Side-chain swaps in an antibody Fv against a bacterial DUF4160 domain-containing protein

Target, a bacterial DUF4160 domain-containing protein: MTTKERFRDKYRLELRERDHGPAHVHLVGGEIDVIIYLDSLLSEGTWPKGLRQEVLNWIEQHRTQLMEDWKQWHP

Starting Fv, numbered sequentially along each chain: VH: QVQLVQSGAEVKKPGASVKVSCKASGYTSKFQFIEWVRQAPRQGLEWMGEILLVLGVTRLNQKFKDRVTMTRDTSTSTVYMELSSLRSEDTAVYYCAREEDEHQLEYWGQGTLVTVSS VL: DIVMTQTPLSLSVTPGQPASISCRSSQSLQVSPDDQLLYWYLHKPGQPPQLLIYEASNRASGVPDRFSGSGSGTDFTLKISRVEAEDVGVYYCMQGYQPPVTFGGGTKVEIK

Backbone model:
């Protein structure tokens, strides 16, 4: 597990080494766990109020690095 | 101001397809999701799916997944919903709506009546 | 799919009197202690649906304060403190918790 960014001081965007399937990251905090797929920006799970736009924008701006980090753990 | 303007009413025969357009205007966020909801006569509201305008990726209600296609044209900020293999049960008013937050549907198009009759 | 059950199916109200509509979901819509992903819409004849209440208890912009929402988990209520003629229509609850997005069956409000 590697934290890539934090949002509102309490949510973490994580890349998890042991996850399977299409390349994705997790937004976690409290009971929140949102899976965001790096290729489509589609998600699974329930977003915290008003956070989706900010997180998707960050992921888009860093997608290349996130994909490289994913491939490093899932060759 | 946010506006969603839909194409006009359509009359179709069973087995045909219909393509409804929804043009979004006004200030919008970068990741704009447009959702489609329909209402058949004397029935409630039914969610059909959503499309992300910037990428064209979709999430469809599995009830319609085989018959519905959603596309977009980013240069005109327009999304399209196409429903194929029309049946009389598809007679409904079709609405597009823009979410303000995930599934919070604050802005709605005026609706498009699609009538399927033999 | 999350099933949304509204009661009553219809409501005939004397103008100026209160009205109350119940919505129950087949599973919890709670994301956090303060966030319930439950929404109320009013569908007036000849108009698109109008968002009244978001996240169980927050009034949307321009919605009169006679409308209020409450509830948590699986049980939610919309109240109209003093029904007016312009409030006639069909009220729907909706869950935004998980796809497919689902609506209640609607509650028709009429003036008698």
């Amino acid at each position: 597990m590697t934290t890539k960014e934090r949002f509102r001081d309490k949510y973490r965007l994580e890349l998890r080494e042991r996850d399977h399937g299409p390349a994705h990251v997790h937004l976690v905090g409290g009971e929140i766990d949102v899976i965001i797929y790096l290729d489509s920006l589609l998600s699974e799970g329930t977003w915290p109020k008003g956070l989706r736009q900010e997180v998707l924008n960050w992921i888009e701006q860093h997608r290349t690095q996130l994909m490289e980090d994913w491939k490093q753990w899932h060759p | 101001q946010v506006q969603l303007v839909q194409s006009g009413a359509e009359v179709k025969k069973p087995g045909a397809s219909v393509k409804v357009s929804c043009k979004a205007s006004g200030y919008t966020s970068k990741f704009q999701f447009i959702e489609w909801v329909r209402q058949a006569p004397r029935q409630g509201l039914e969610w059909m799916g959503e499309i992300l305008l910037v990428l064209g990726v979709t999430r469809l209600n599995q009830k319609f997944k085989d018959r519905v296609t959603m596309t977009r044209d980013t240069s005109t900020s327009t999304v399209y919903m196409e429903l194929s293999s029309l049946r009389s049960e598809d007679t409904a008013v079709y609405y597009c709506a823009r979410e303000e937050d995930e599934h919070q549907l604050e802005y709605w198009g005026q609706g498009t009546l699609v009538t399927v009759s033999s | 799919d999350i099933v949304m059950t509204q009661t009553p199916l219809s409501l005939s109200v004397t103008p100026g009197q209160p009205a109350s509509i119940s919505c129950r979901s087949s599973q919890s819509l709670q994301v956090s202690p303060d966030d319930q992903l439950l929404y109320w819409y009013l569908h007036k004849p000849g108009q698109p649906p109008q968002l009244l209440i978001y996240e169980a208890s927050n009034r949307a912009s321009g919605v009169p304060d006679r409308f209020s929402g409450s509830g948590s988990g699986t049980d939610f209520t919309l109240k109209i403190s003093r029904v007016e003629a312009e409030d006639v229509g069909v009220y729907y609850c909706m869950q935004g918790y998980q796809p497919p997005v689902t609506f209640g069956g609607g509650t028709k409000v009429e003036i008698k």

All structures and outcomes here come from computation, not from experiment.

1. Heavy-chain S29F replaces a CDR-H1 serine that hydrogen-bonds to and rests against Gln53, on a helix of the target. The predicted outcome for target engagement is essentially no change, so the starting design remains the parent sequence. Phe29 still lies against Gln53 but cannot make the hydrogen bond. The added surface may roughly offset the lost polar contact.

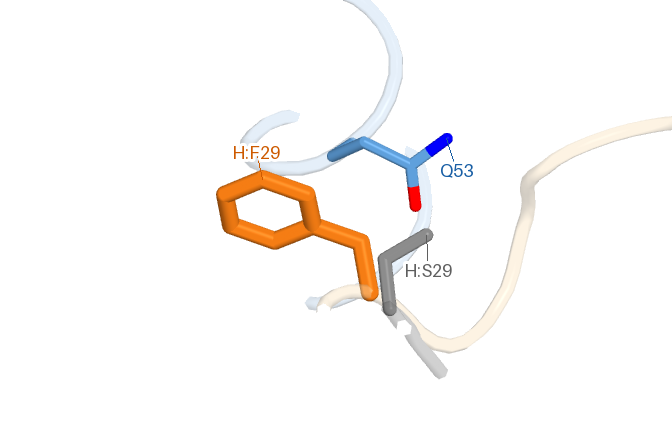
Heavy-chain S29F beside target Gln53, with the old side chain in gray, the new one in orange and the target in blue. Throughout, dashed lines are the polar contacts of just the one model drawn; the description keeps to bonds found in a majority of the models.

2. Heavy-chain S29L puts a branched aliphatic side chain in place of the same serine next to target Gln53. This swap is predicted to favor binding, and it enters the parent sequence. Leu29 packs against Gln53 without the hydrogen bond. Nearby, heavy-chain Lys30 gains a hydrogen bond to target Asn57, while heavy-chain Phe33 loses contact with target Leu56. Since phenylalanine brings no gain, the benefit probably reflects how leucine's shape settles the loop against the helix, more than hydrophobicity alone.

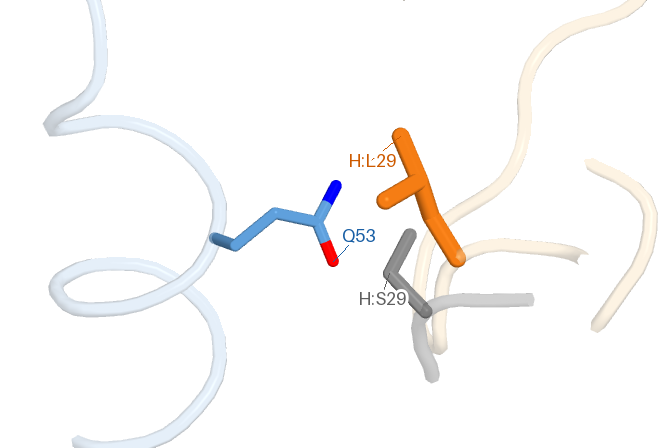
Heavy-chain S29L beside target Gln53.

3. Heavy-chain F31T changes a CDR-H1 residue that contacts target Leu41, Gln53, Leu56, Asn57 and Glu60, and whose backbone hydrogen-bonds to Gln53. Judged against the parent sequence, it confers greatly diminished predicted binding and is dropped. Thr31 keeps the backbone bond, adds another hydrogen bond to Gln53 and still touches the helix, but no longer reaches Leu41. Heavy-chain Leu52 now contacts Leu41 instead, while the bond from heavy-chain Lys30 to Asn57 and the contact of light-chain Leu37 with target Thr46 disappear. The site appears to need a large nonpolar group spanning strand and helix.

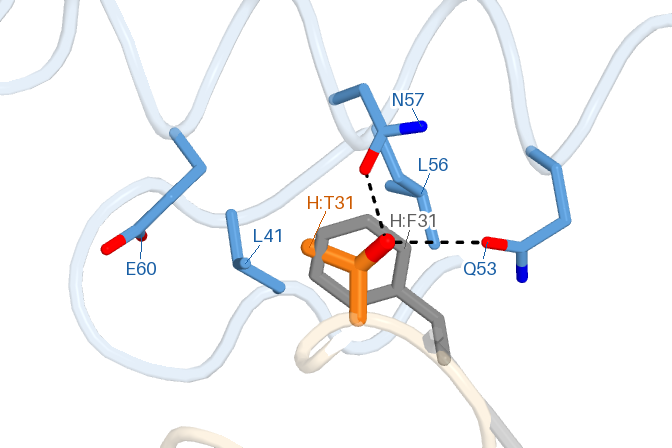
Heavy-chain F31T among target Leu41, Gln53, Leu56, Asn57 and Glu60.

4. Light-chain Y97K alters a CDR-L3 residue whose backbone hydrogen-bonds to Thr46 in a target loop. In this variant, interaction with the target is expected to be about the same, and the parent sequence keeps tyrosine. Lys97 makes the same bond, and a main-chain contact plausibly explains why so different a side chain is tolerated.

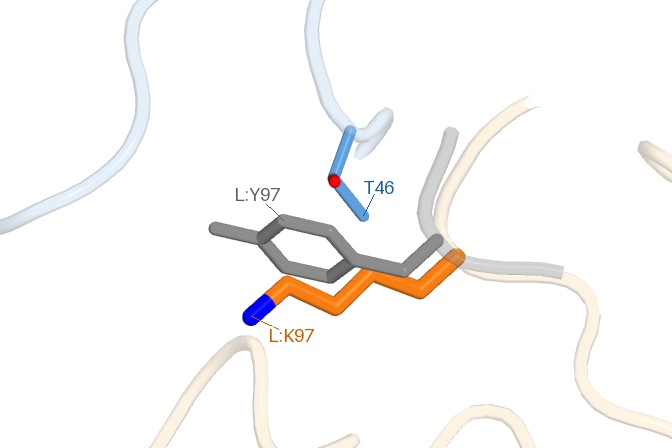
Light-chain Y97K next to target Thr46.

5. Heavy-chain L55V shortens a CDR-H2 side chain that sits against Leu41 on a target strand. Binding-wise, the variant is predicted to be impaired, so leucine stays. Val55 touches target Ser40 instead of Leu41. It seems too short to preserve the leucine-to-leucine contact, and a small polar serine offers little nonpolar surface in return.

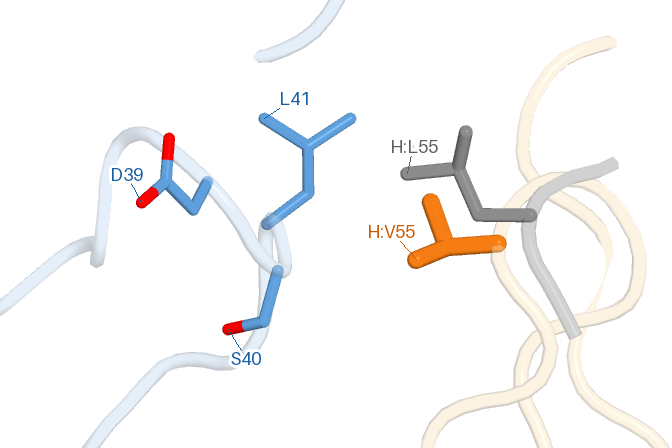
Heavy-chain L55V with target Asp39, Ser40 and Leu41.

6. Heavy-chain F31N/L52W changes both the ring that spans target Leu41 and the helix and a CDR-H2 leucine that only grazes target Ser40 and Leu41. The variant shows far poorer predicted binding and is set aside. It cannot be placed reliably on the target, so its contacts are unknown. Losing Phe31 is a plausible cause given variant 3, but the bulky tryptophan may also contribute.

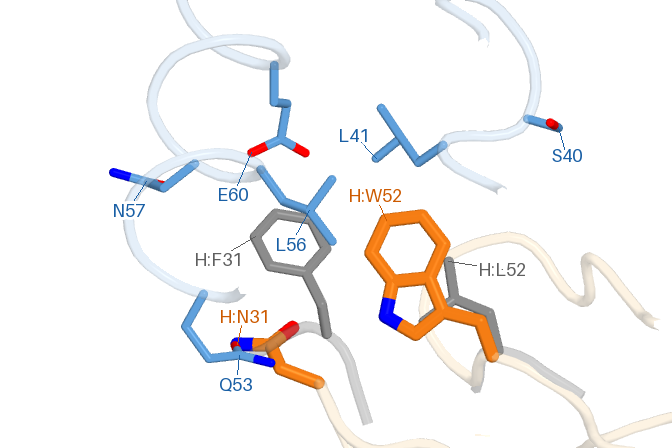
Heavy-chain F31N/L52W laid onto the parent's pose, with target Ser40, Leu41, Gln53, Leu56, Asn57 and Glu60.

7. Heavy-chain E102P replaces a CDR-H3 glutamate that lies against target Arg52 without forming a salt bridge. The computed outcome for target engagement is an improvement, and the swap is carried forward. Pro102 keeps the Arg52 contact and adds one with target Trp47. The likely gain comes from trading an unpaired charge for a ring that can pack against the tryptophan.

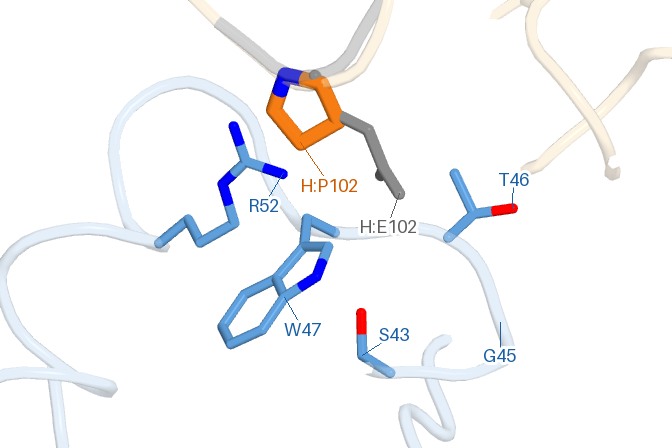
Heavy-chain E102P with target Ser43, Gly45, Thr46, Trp47 and Arg52.

8. Heavy-chain E99Y replaces another CDR-H3 glutamate, this one salt-bridged to target Arg52. The swap is predicted to strongly disfavor binding and is not kept. Tyr99 touches Arg52 but cannot pair with its charge, and heavy-chain Pro102 loses its contacts with both Trp47 and Arg52 of the target. The missing salt bridge probably matters, and the larger ring may also disturb the loop. Two glutamates beside the same arginine can thus have very different roles.

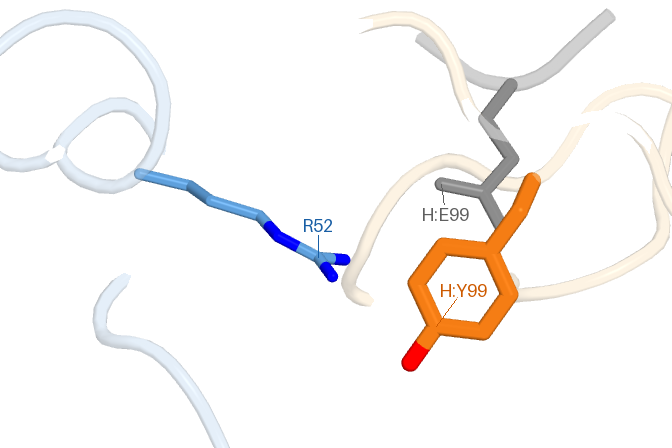
Heavy-chain E99Y beside target Arg52.

9. Heavy-chain F33P changes a CDR-H1 ring that contacts target Leu42 and Arg52. Compared with the parent sequence, it confers much weaker modelled binding, so Phe33 stays. Pro33 only brushes Arg52, and heavy-chain Lys30 loses its hydrogen bond to target Asn57. Lost packing is a likely cause, perhaps compounded by proline's constraint on the backbone.

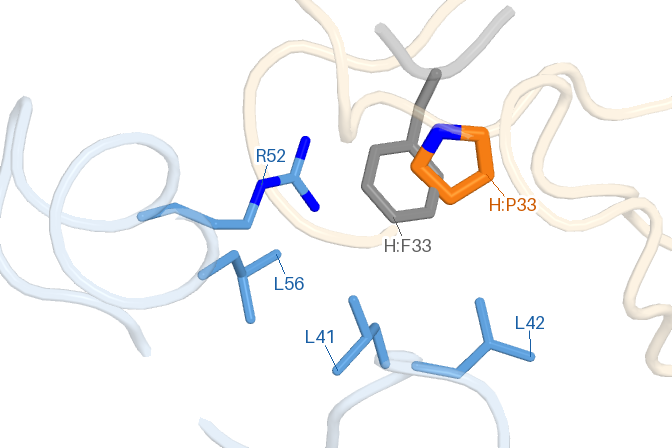
Heavy-chain F33P with target Leu41, Leu42, Arg52 and Leu56.

10. Heavy-chain L29S/D101G returns the leucine on target Gln53 to serine and removes a CDR-H3 side chain that hydrogen-bonds to the backbone of target Gly50. With these swaps, interaction is expected to be heavily disfavored, and neither is kept. No dependable bound arrangement emerges, so there are no new contacts to interpret. Variant 2 suggests that Ser29 costs something, while glycine gives up the aspartate's bond and may loosen CDR-H3, but their shares cannot be separated.

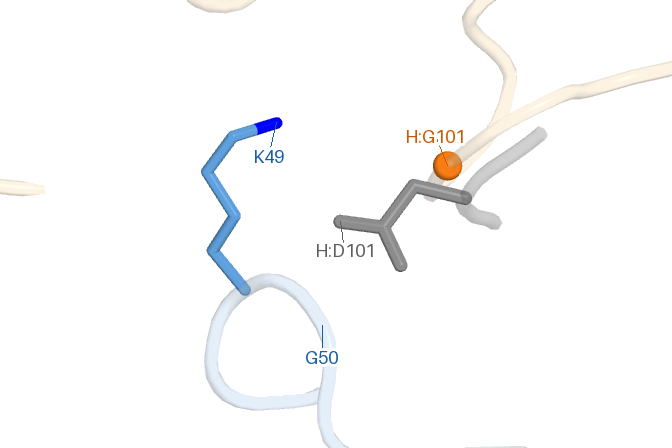
Heavy-chain D101G, with the variant laid onto the parent's pose, near target Lys49 and Gly50.

11. Heavy-chain R59F/light-chain P33R changes a CDR-H2 arginine that hydrogen-bonds to the backbone of target Ser43, along with a CDR-L1 proline in marginal contact with target Glu31. In binding terms, the variant is predicted to be severely impaired, and the parent sequence stands. Neither new residue holds a consistent contact with the target. Heavy-chain Phe33 picks up target Leu56 and light-chain Tyr97 packs against target Thr46, but the backbone of heavy-chain Lys30 loses its bond to target Gln53. The missing Ser43 bond may be responsible, though this pair alone cannot establish that.

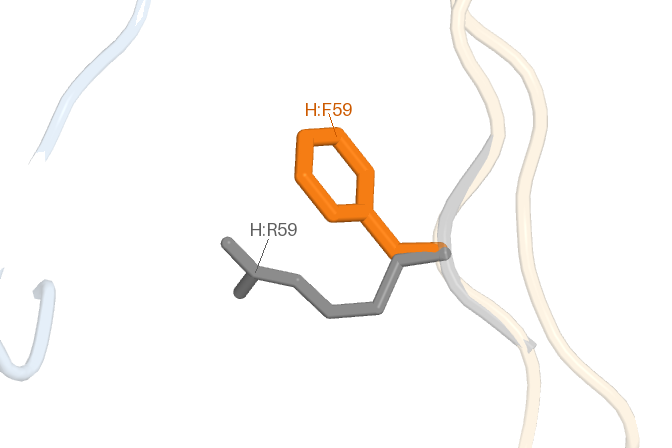
Heavy-chain R59F, with the old binder laid onto the new pose and no target residue close enough to draw.

12. Heavy-chain R59N changes only the arginine that bonds to the backbone of target Ser43, substituting a shorter, neutral amide. The variant shows much poorer computed binding and is discarded. Asn59 has no stable target contact, and the binder shifts its pose. Changing this position is therefore enough for a large predicted loss, probably because arginine's reach is needed to deliver the hydrogen bond.

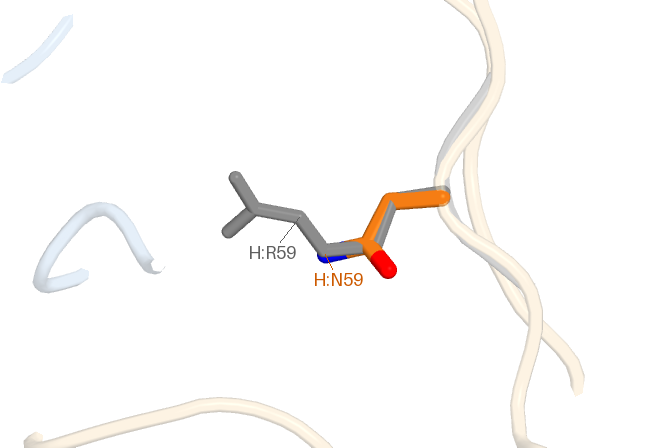
Heavy-chain R59N, with the old binder laid onto the new pose and no target residue within drawing range.

13. Heavy-chain V57S/P102Y changes a CDR-H2 valine resting on target Ser40 and Leu42, plus the proline against target Trp47 and Arg52. The predicted result is improved engagement, and both swaps join the parent sequence. Ser57 retains valine's contacts and adds a hydrogen bond to the Ser40 backbone. Tyr102 retains proline's contacts, reaches target Thr46 and hydrogen-bonds to the backbone of target Gly45. Heavy-chain Leu55 and light-chain Tyr97 gain packing against Ser40 and Thr46 respectively, while heavy-chain Lys30 loses its backbone bond to target Gln53. Adding hydrogen bonds without sacrificing packing probably explains the gain, though neither swap can be credited alone.

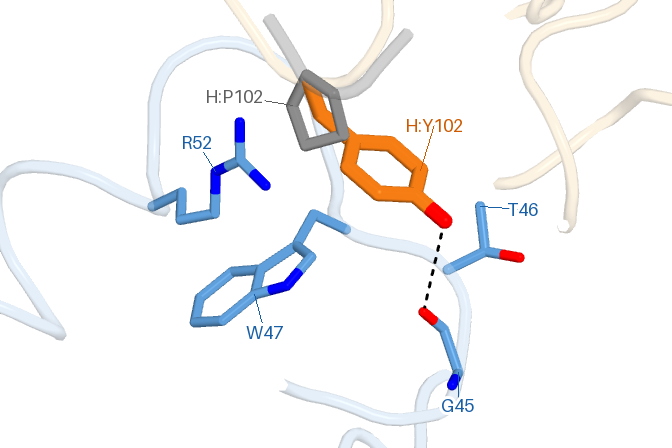
Heavy-chain P102Y with target Gly45, Thr46, Trp47 and Arg52.

14. Heavy-chain F33Y/light-chain D35I adds a hydroxyl to the ring on target Arg52 and replaces a CDR-L1 aspartate that skims target Pro48 and Lys49. Judged against the parent sequence, the pair confers sharply diminished predicted binding and is dropped. Tyr33 keeps the Arg52 contact and gains a hydrogen bond to the backbone of target Leu41, while Ile35 just grazes Lys49. These contacts do not explain the loss. A poorly accommodated hydroxyl or the removal of negative charge near Lys49 could each play a part.

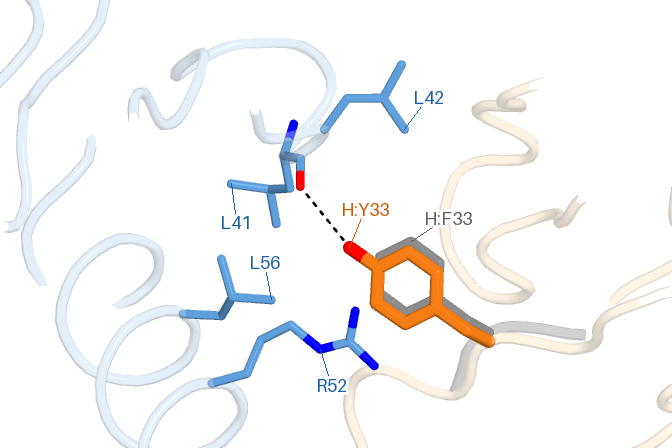
Heavy-chain F33Y with target Leu41, Leu42, Arg52 and Leu56.

15. Light-chain Q30K puts a positive charge at a CDR-L1 position with no persistent target contact. The swap has a roughly neutral influence on predicted binding and is not adopted. Lys30 also finds no steady partner on the target, which is presumably why it matters so little.

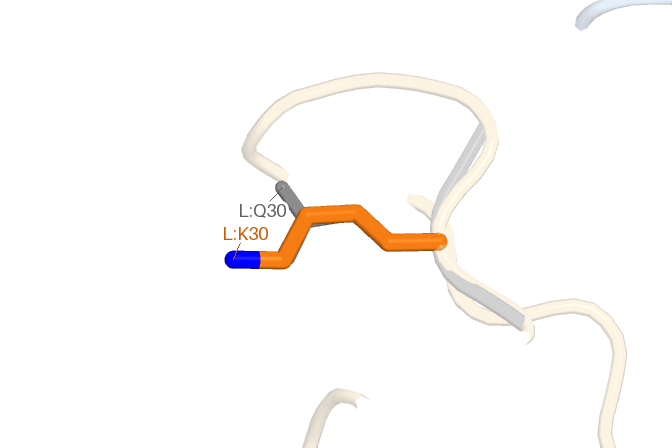
Light-chain Q30K, with no target residue near enough to draw.

The best design of the series carries heavy-chain S29L/V57S/E102Y. It is predicted to bind far better than the starting Fv, and its interface is modelled with confidence.

Its sequence: VH: QVQLVQSGAEVKKPGASVKVSCKASGYTLKFQFIEWVRQAPRQGLEWMGEILLVLGSTRLNQKFKDRVTMTRDTSTSTVYMELSSLRSEDTAVYYCAREEDYHQLEYWGQGTLVTVSS VL: DIVMTQTPLSLSVTPGQPASISCRSSQSLQVSPDDQLLYWYLHKPGQPPQLLIYEASNRASGVPDRFSGSGSGTDFTLKISRVEAEDVGVYYCMQGYQPPVTFGGGTKVEIK

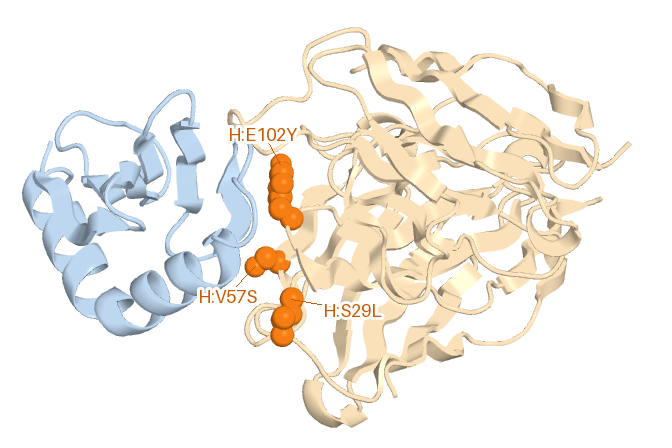
The whole final complex, with the target in pale blue, the binder in pale orange and the side chains that differ from the start as orange spheres.

Along the target helix, the predictions favor a large nonpolar ring at heavy-chain 31, reaching across to target Leu41. Heavy-chain 29 does better with leucine than with serine or phenylalanine, and heavy-chain Lys30 pairs with target Asn57 and Glu60. Around target Arg52, they favor an acidic heavy-chain Glu99 and the ring of heavy-chain Phe33.

Along the target stretch from Ser40 to Gly50, the predictions favor packing combined with hydrogen bonds to the target backbone. On the heavy chain, that means the nonpolar reach of Leu55, the long donor Arg59 and, tested only together, the hydroxyl-bearing Ser57 and Tyr102. Heavy-chain Asp101 also bonds to this backbone, though its contribution is not isolated. Light-chain Val31 and Leu37 cover target Thr46, and light-chain Glu55 forms a salt bridge with target Lys49, but none of these is varied. Light-chain 30 and 97 accept lysine without a predicted gain.

The predictions argue against shrinking heavy-chain 31, 55 or 59, putting proline at heavy-chain 33, or trading the charge of heavy-chain Glu99 for bulk. They also warn against treating a new hydrogen bond as a gain in itself, especially when it comes at the cost of existing packing.